The target is the core-binding (CB) domain-containing protein from Candidatus Bathyarchaeota archaeon: MGIYDYEERLRWYRRIIKHLRNSGLALRFLDHLAVLGLSVARISKYASHLPALLRVIDFDLADATREYVERVVAWINSQPYKEWTKHDKKLVLRKLIQYAKYGSCEKRG

The binder starts as this nanobody, numbered sequentially along its chain: QLQLVESGGGLVQAGGSMRLSCAASRNIIDHTMGWHRQAPGKQRELVAKIYLVVTDYADSVKGRFTISRDNTKNTVYLQMNSLKVEDTAVYYCAAWDILVDPWYWGQGTQVTVSS

Co-folded model of the target and the binder:
Amino acid sequence: MGIYDYEERLRWYRRIIKHLRNSGLALRFLDHLAVLGLSVARISKYASHLPALLRVIDFDLADATREYVERVVAWINSQPYKEWTKHDKKLVLRKLIQYAKYGSCEKRG
Amino acid sequence: QLQLVESGGGLVQAGGSMRLSCAASRNIIDHTMGWHRQAPGKQRELVAKIYLVVTDYADSVKGRFTISRDNTKNTVYLQMNSLKVEDTAVYYCAAWDILVDPWYWGQGTQVTVSS
Repeated sequence: MGIYDYEERLRWYRRIIKHLRNSGLALRFLDHLAVLGLSVARISKYASHLPALLRVIDFDLADATREYVERVVAWINSQPYKEWTKHDKKLVLRKLIQYAKYGSCEKRG
Repeated sequence: QLQLVESGGGLVQAGGSMRLSCAASRNIIDHTMGWHRQAPGKQRELVAKIYLVVTDYADSVKGRFTISRDNTKNTVYLQMNSLKVEDTAVYYCAAWDILVDPWYWGQGTQVTVSS
């Protein structure tokens, strides 16, 4: 029994994501990360950040504007997260928006 | 950081019911919360988990146990019905930290089911 069962974690987060707004795009984004060659562990980390982001995003990602994205960033900054958590969540948000707008995103940073 | 405190355990007869509570020291809306149990000589096993409204259960407790949460009280519950002697264990509340493994754990509460 592995304490780091990243495949099980990814399955759990995908189930959660299915109940949220923008779920189709978010799930395709995770599939895209696999195409880019990210490990299951890395994809699981991205997936772990998505439920909170998708819960607060009240707009269709395809229609994202700078103003809408800035409101989500402000929300991240206001949370009692550690600084690396805030950094990682903003990175996931940026890549998700890139994917929503352009159909692809950078593999790293 | 995050502290978890379980309550509600004790002695109960087979067929009975019991409700466990887990109070968190801060907001848990964006955490997966769960209950694990460890019987003597056995490995700790997941019993139930919840994130928002999404739940999952071990096969051995499906239909008998219900996990729920009250976000206004930062509390997670485990309602245990139709208890069996094999449900005897120490029950631990847990939270998944999405950036750090291992999980946050409570101290545990003993549940003893007598025949």

Every structure and binding verdict here is a prediction drawn from a model of the interface, not a measurement.

Does the T32V+K49L candidate represent a predicted improvement in binding? No, a large regression, and the starting nanobody remains the working design. Binder T32 hydrogen-bonds to target W12, while binder K49 forms a salt bridge with target E8, and both rest against the tryptophan. Valine and leucine cannot make those polar bonds, which may explain why the candidate has no reliable modelled placement.

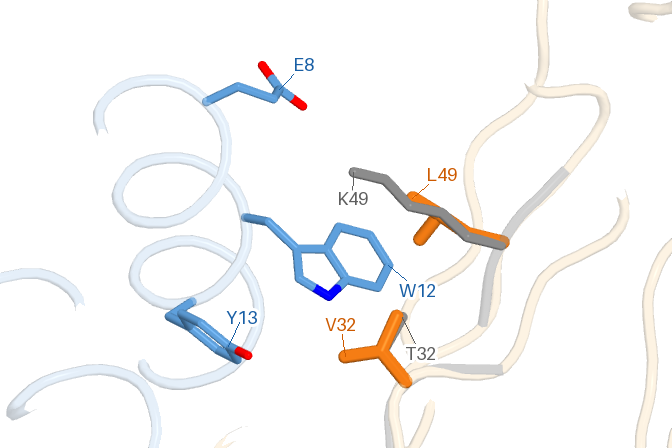
K49L and T32V are shown near target E8, W12 and Y13, with old side chains gray, new ones orange and target residues blue. In every panel, a dashed line is a polar contact in that particular model; a bond that most other predictions lack is treated as absent in the text.

Is I50M+D101W an upgrade over the working design? No, it is predicted to be a steep downgrade. Binder position 50 only grazes target W12 with either side chain. D101W trades a salt bridge with target R9 for packing against target I3, Y4 and R9, while binder Y51 loses its contact with target W12. The added aromatic surface apparently does not cover these losses.

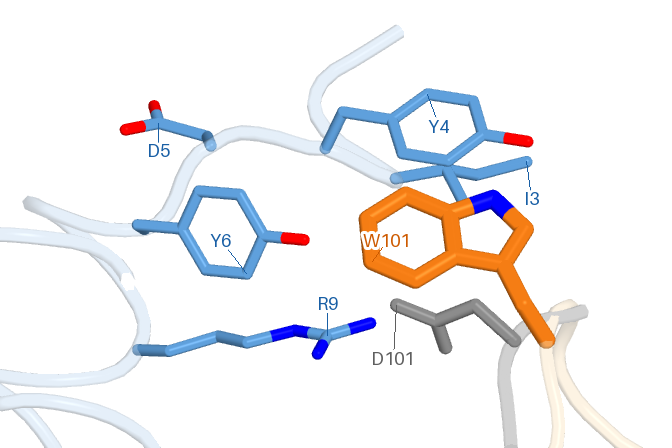
D101W is shown with target I3, Y4 and R9.

Should I50L+L52H be considered a gain-of-binding candidate? No, it loses much of its predicted binding. Binder position 50 stays marginal, but H52 packs against and hydrogen-bonds to target R55, and binder D30 gains a hydrogen bond to target Y81. However, binder D30 and Y51 come away from target A52 and W12, respectively, suggesting that the existing packing outweighs the new bonds.

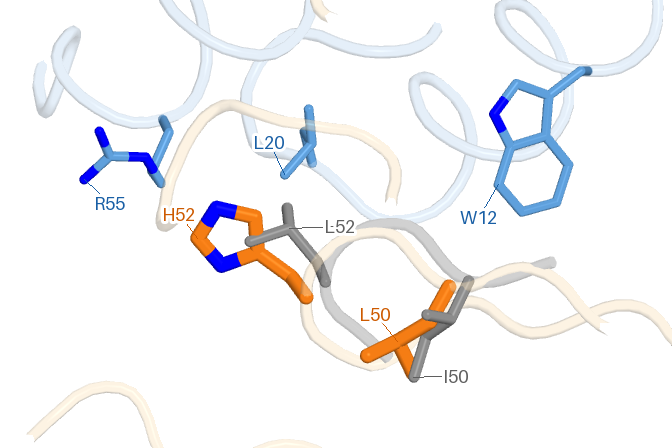
L52H and I50L are shown with target W12, L20 and R55.

Does I50Y+L52V improve binding? No, the prediction is a severe regression, with no dependable pose. Binder I50 only brushes target W12, and binder L52 only brushes target L20 and R55, so direct contacts do not explain so large a drop.

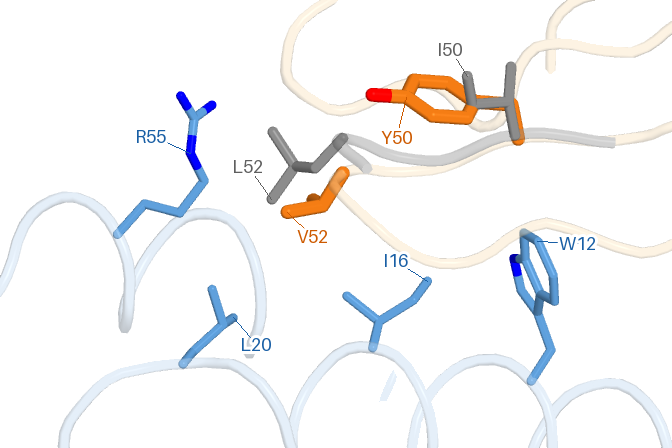
L52V and I50Y appear beside target W12, I16, L20 and R55.

Is T32V+I98V an upgrade? No, it is a large predicted downgrade, and the binder cannot be placed with confidence. Valine matches the shape of binder T32 but lacks its hydroxyl, the likely hydrogen-bond partner of target W12. I98V also shortens a side chain resting on target S48, so either mutation could contribute.

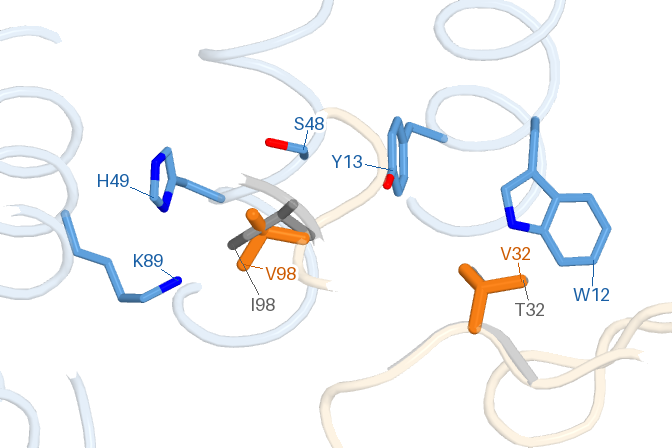
I98V and T32V appear beside target W12, S48 and H49.

Should D30Q+Y51L+L52Y count as a gain? No, predicted binding falls sharply, and no convincing pose emerges. D30Q removes the charge that pairs with target R55, and Y51L removes a ring lying against target W12, I16 and P51. L52Y adds bulk at a light contact nearby. Giving up a salt bridge and broad aromatic packing together is a plausible cause.

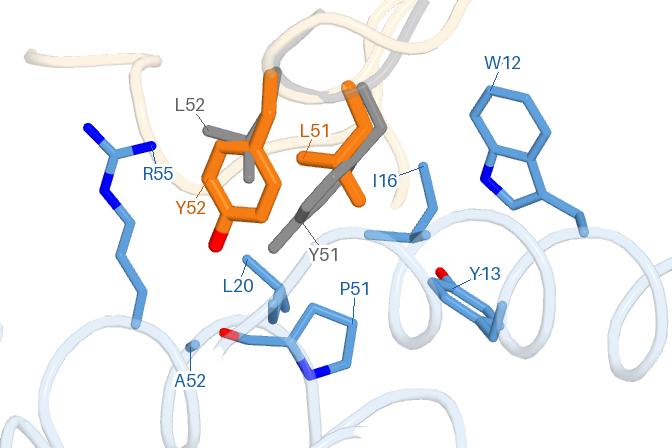
Y51L and L52Y are drawn with target W12, I16, L20, P51 and R55.

Does T55G+D101I represent an improvement? No, a major predicted regression, leaving the pose uncertain. Binder T55 makes a backbone hydrogen bond to target R15. Glycine could keep that bond, but its flexibility may loosen the segment. Isoleucine, meanwhile, cannot reproduce the salt bridge from binder D101 to target R9.

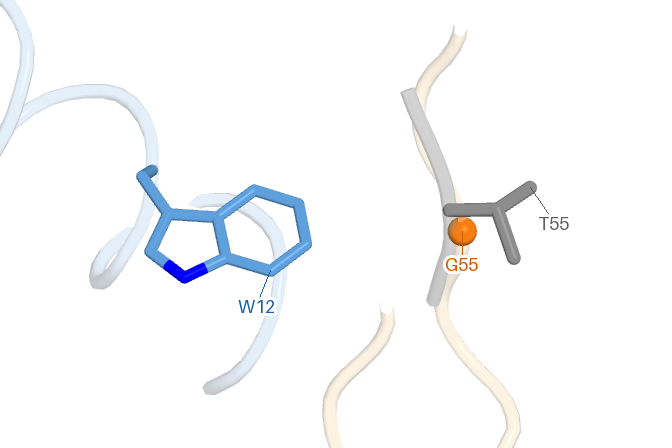
T55G is drawn with target W12.

Is I98V+V100T an upgrade over the working design? Yes, a large predicted upgrade, and both mutations are carried forward. Binder residue 98 now sits against target H49 instead of S48, while position 100 has no consistent contact before or after. Elsewhere, binder R26 gains packing with target P80, and binder D56 loses its salt bridge to target R15. The shorter valine may let the binder seat better, although the threonine could also matter. Since I98V is tolerated here, T32V becomes the likelier culprit in their earlier pairing.

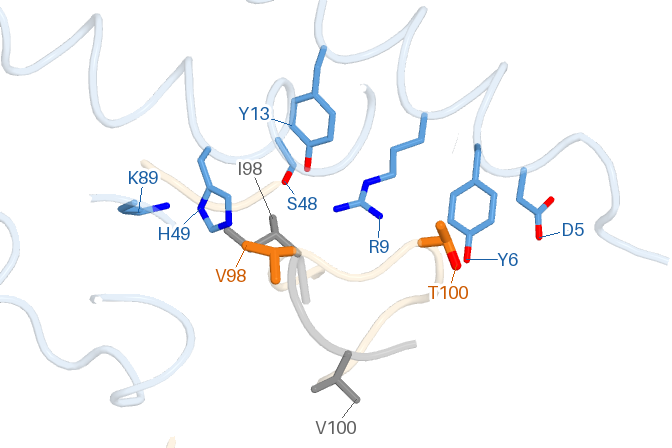
I98V and V100T are shown with target R9, Y13, S48 and H49.

Should V53W+V98I be considered a gain? No, it loses heavily in predicted binding. Binder W53 meets target H19 just as valine does, the restored I98 lies against target Y13 and S48, and binder L52 reaches target R55. But binder R26, D30 and Y51 lose their packing with target P80, A52 and W12, respectively. The larger side chains may disturb the fit across the site.

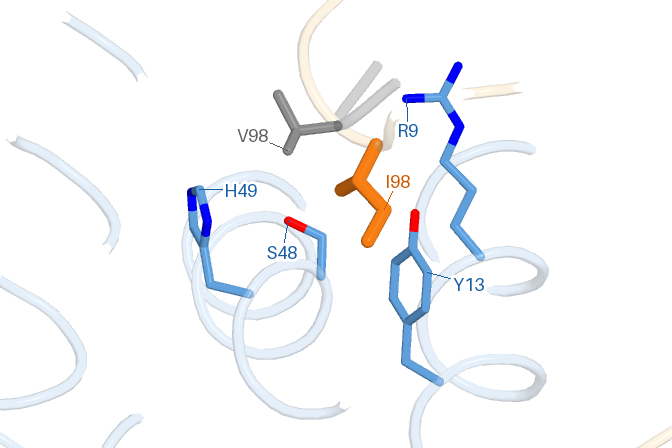
V98I is shown with target Y13, S48 and H49.

Does L52Y+L99K improve on the working design? No, predicted binding regresses badly. Binder Y52 keeps the contact with target L20 and adds R55. Binder position 99 goes from skimming target R9 to packing against target W84 and pairing with D88, and binder D30 gains a hydrogen bond to target Y81. Binder R26 leaves target P80, but otherwise the contacts offer little explanation.

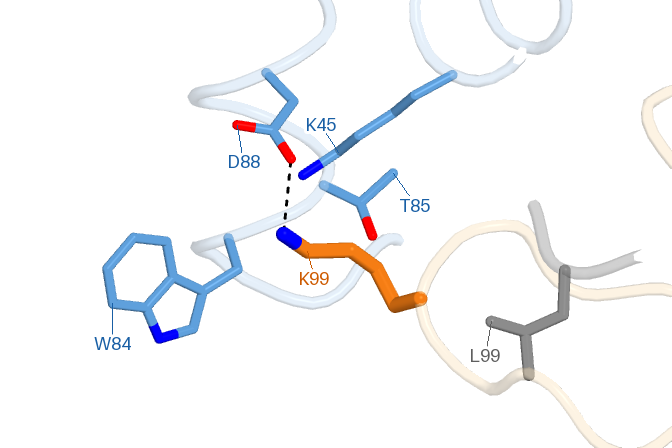
L99K appears beside target W84, T85 and D88.

Is V53S+V54Q an upgrade? No, it is computed to be a deep downgrade. V53S gives up packing against target H19. Binder Q54 retains valine's contacts with target W12, I16 and H19 and adds hydrogen bonds to target R15 and H19. This patch seems to prefer compact nonpolar groups, perhaps because the new bonds do not repay the cost of stripping water from an amide.

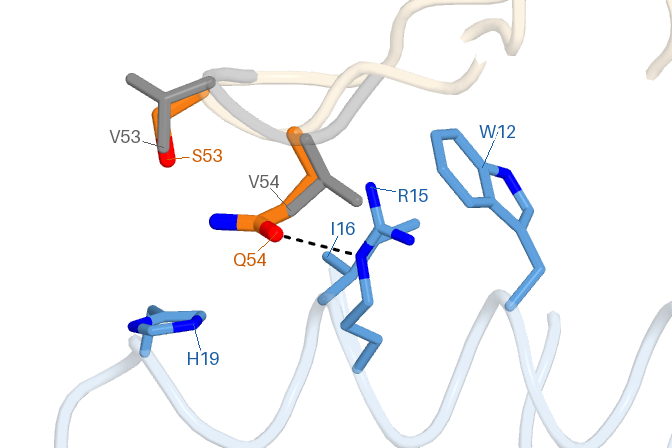
V54Q and V53S appear beside target W12, R15, I16 and H19.

Should K49S+Y51R+V54T count as a gain? No, the predicted loss is large, with no trustworthy pose. All three original binder residues press against target W12, and Y51 and V54 also cover target I16. The mutations make this cluster more polar and remove the lysine that pairs with target E8, probably undermining the center of the interface.

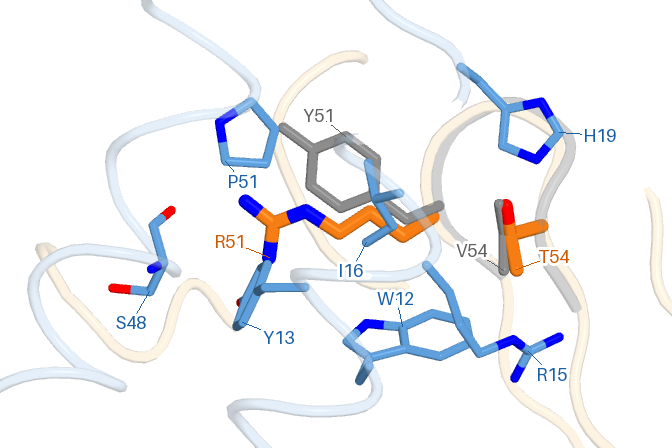
Y51R and V54T are drawn with target W12, I16, H19 and P51.

Does W96D+D101E+W103S represent an improvement? Yes, a predicted improvement, and all three mutations join the working design. None of these binder positions holds a lasting target contact before or after, as D101 has by now lost its bridge to target R9. Contacts therefore do not explain the gain. Replacing two tryptophans with small polar residues might change how the CDR3 loop settles.

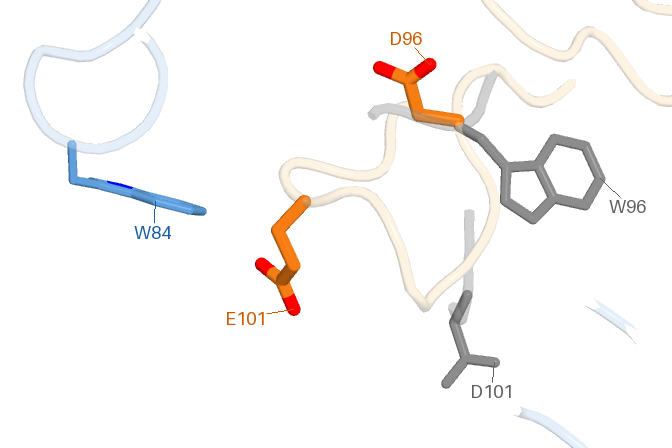
D101E and W96D are drawn with target W84.

Is I50W+Y51W+L99Q an upgrade? No, it is a severe predicted downgrade, and the binder finds no reliable placement. Binder Y51 fits among target W12, I16 and P51, where tryptophan may be too bulky, especially with another at position 50. L99Q also puts a polar group where leucine leans on target Y6.

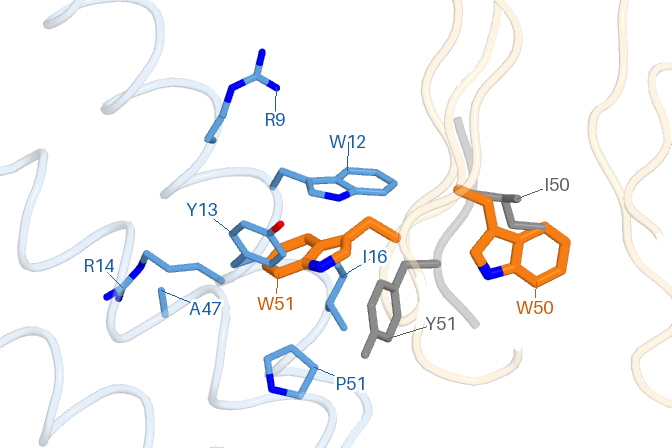
Y51W and I50W are shown with target W12, I16 and P51.

Should T32V+D56L be considered a gain? No, predicted binding drops steeply. D56L removes a negative charge close to target E8 and adds packing against target W12, which looks helpful. Yet binder V32 loses threonine's hydrogen bond and scarcely reaches that tryptophan, the pose shifts, and binder D30 leaves target A52. The threonine may help hold the binder in register.

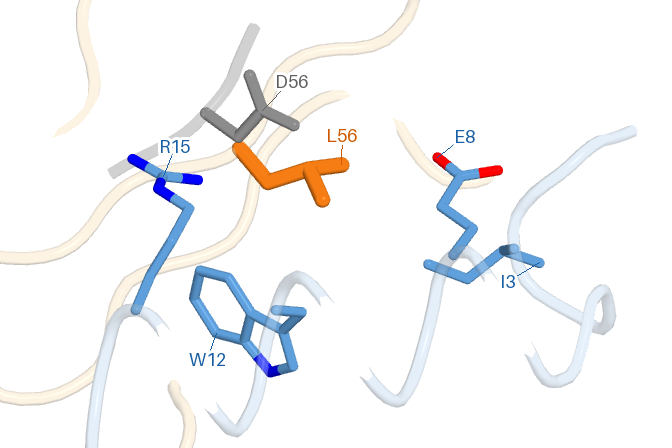
D56L is shown with target E8, W12 and R15.

Does R26I+L52F+D97E improve binding? No, a large regression is predicted. Each mutated position lets go of its partner: binder 26 of target P80, binder 52 of target L20, and binder 97 of target R9. Glutamate keeps aspartate's charge but not its salt bridge, suggesting that length matters. Binder D96 picks up a bridge to target R9 and binder L99 meets target S48, apparently without making up the difference.

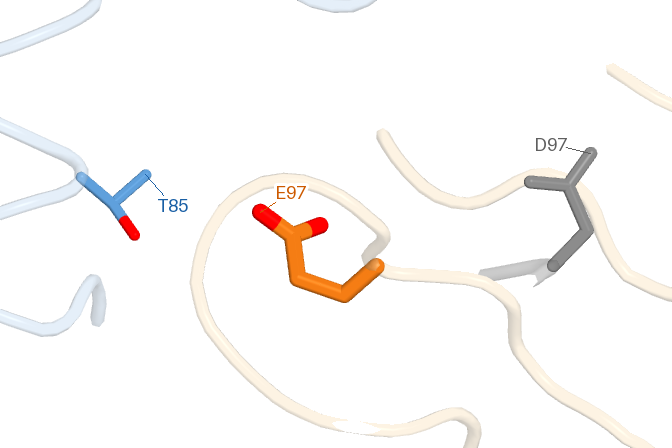
D97E appears with target T85.

Is I50M+L52W+T100L an upgrade? No, it is a marked downgrade in predicted binding. Binder M50 still just skims target W12, binder W52 still rests on target L20, and binder L100 gains packing with target R9, K45 and S48. These contacts do not account for the large loss.

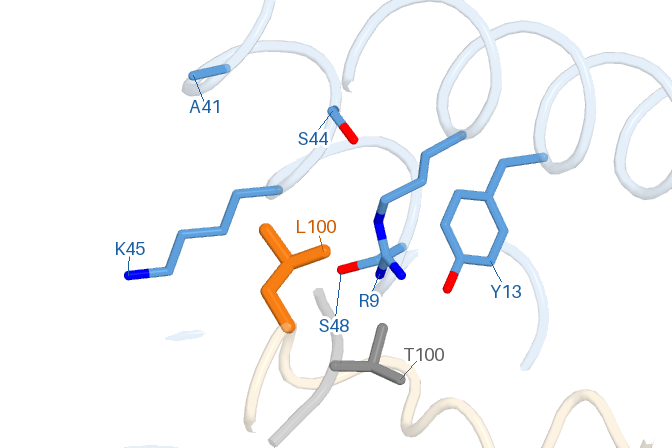
T100L appears beside target R9, K45 and S48.

Should T32V+D56G+E101D count as a gain? No, it loses a great deal of predicted binding. D56G removes the charge near target E8, and binder position 101 remains without a stable contact. Binder V32 disengages from target W12, the pose shifts, and binder D30 again leaves target A52. The repeated pattern points toward T32V, although it is never tested alone.

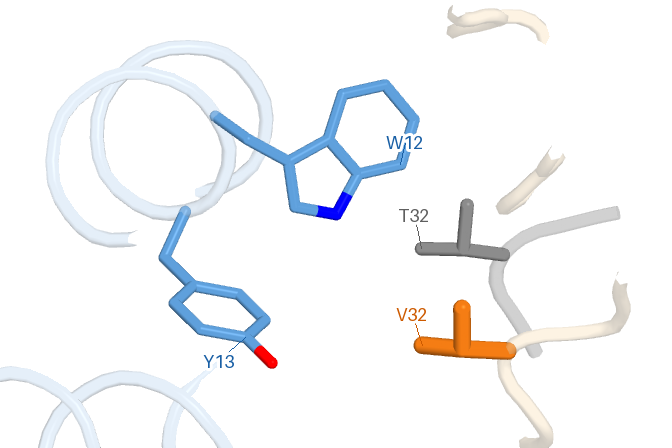
T32V is drawn with target W12 and Y13.

The best design carries W96D+I98V+V100T+D101E+W103S, has a confidently modelled interface, and is predicted to bind far better than the start: QLQLVESGGGLVQAGGSMRLSCAASRNIIDHTMGWHRQAPGKQRELVAKIYLVVTDYADSVKGRFTISRDNTKNTVYLQMNSLKVEDTAVYYCAADDVLTEPSYWGQGTQVTVSS

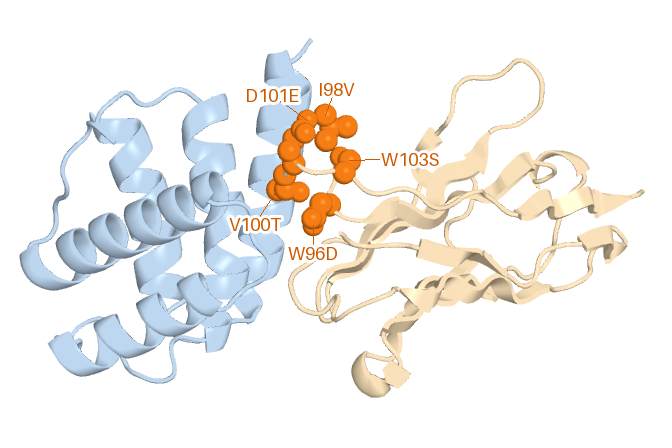
The whole final complex shows the target in pale blue, the binder in pale orange and the mutated side chains as orange spheres.

The predictions favor a binder built around target W12 and its neighbors I16, H19 and L20. On the binder, that means a small hydrogen-bonding threonine at 32, lysine's long chain at 49, tyrosine at 51, leucine at 52, and compact valines at 53 and 54. Around this patch, binder D30 and D97 pair with target R55 and R9, and binder T55 makes a backbone bond to target R15. Binder R26, I29 and L99 add packing against target P80, R55 and Y6, respectively.

The predicted gains come from CDR3 combinations with mostly smaller or more polar residues, largely outside direct contact. The predictions disfavor candidates that remove the hydroxyl of binder T32, replace binder I50, Y51 or L52, or make binder V53 and V54 polar, though these mutations always come with others. Added bulk and extra hydrogen bonds repeatedly fail to raise predicted binding, so preserving the existing fit appears to matter more than adding contacts.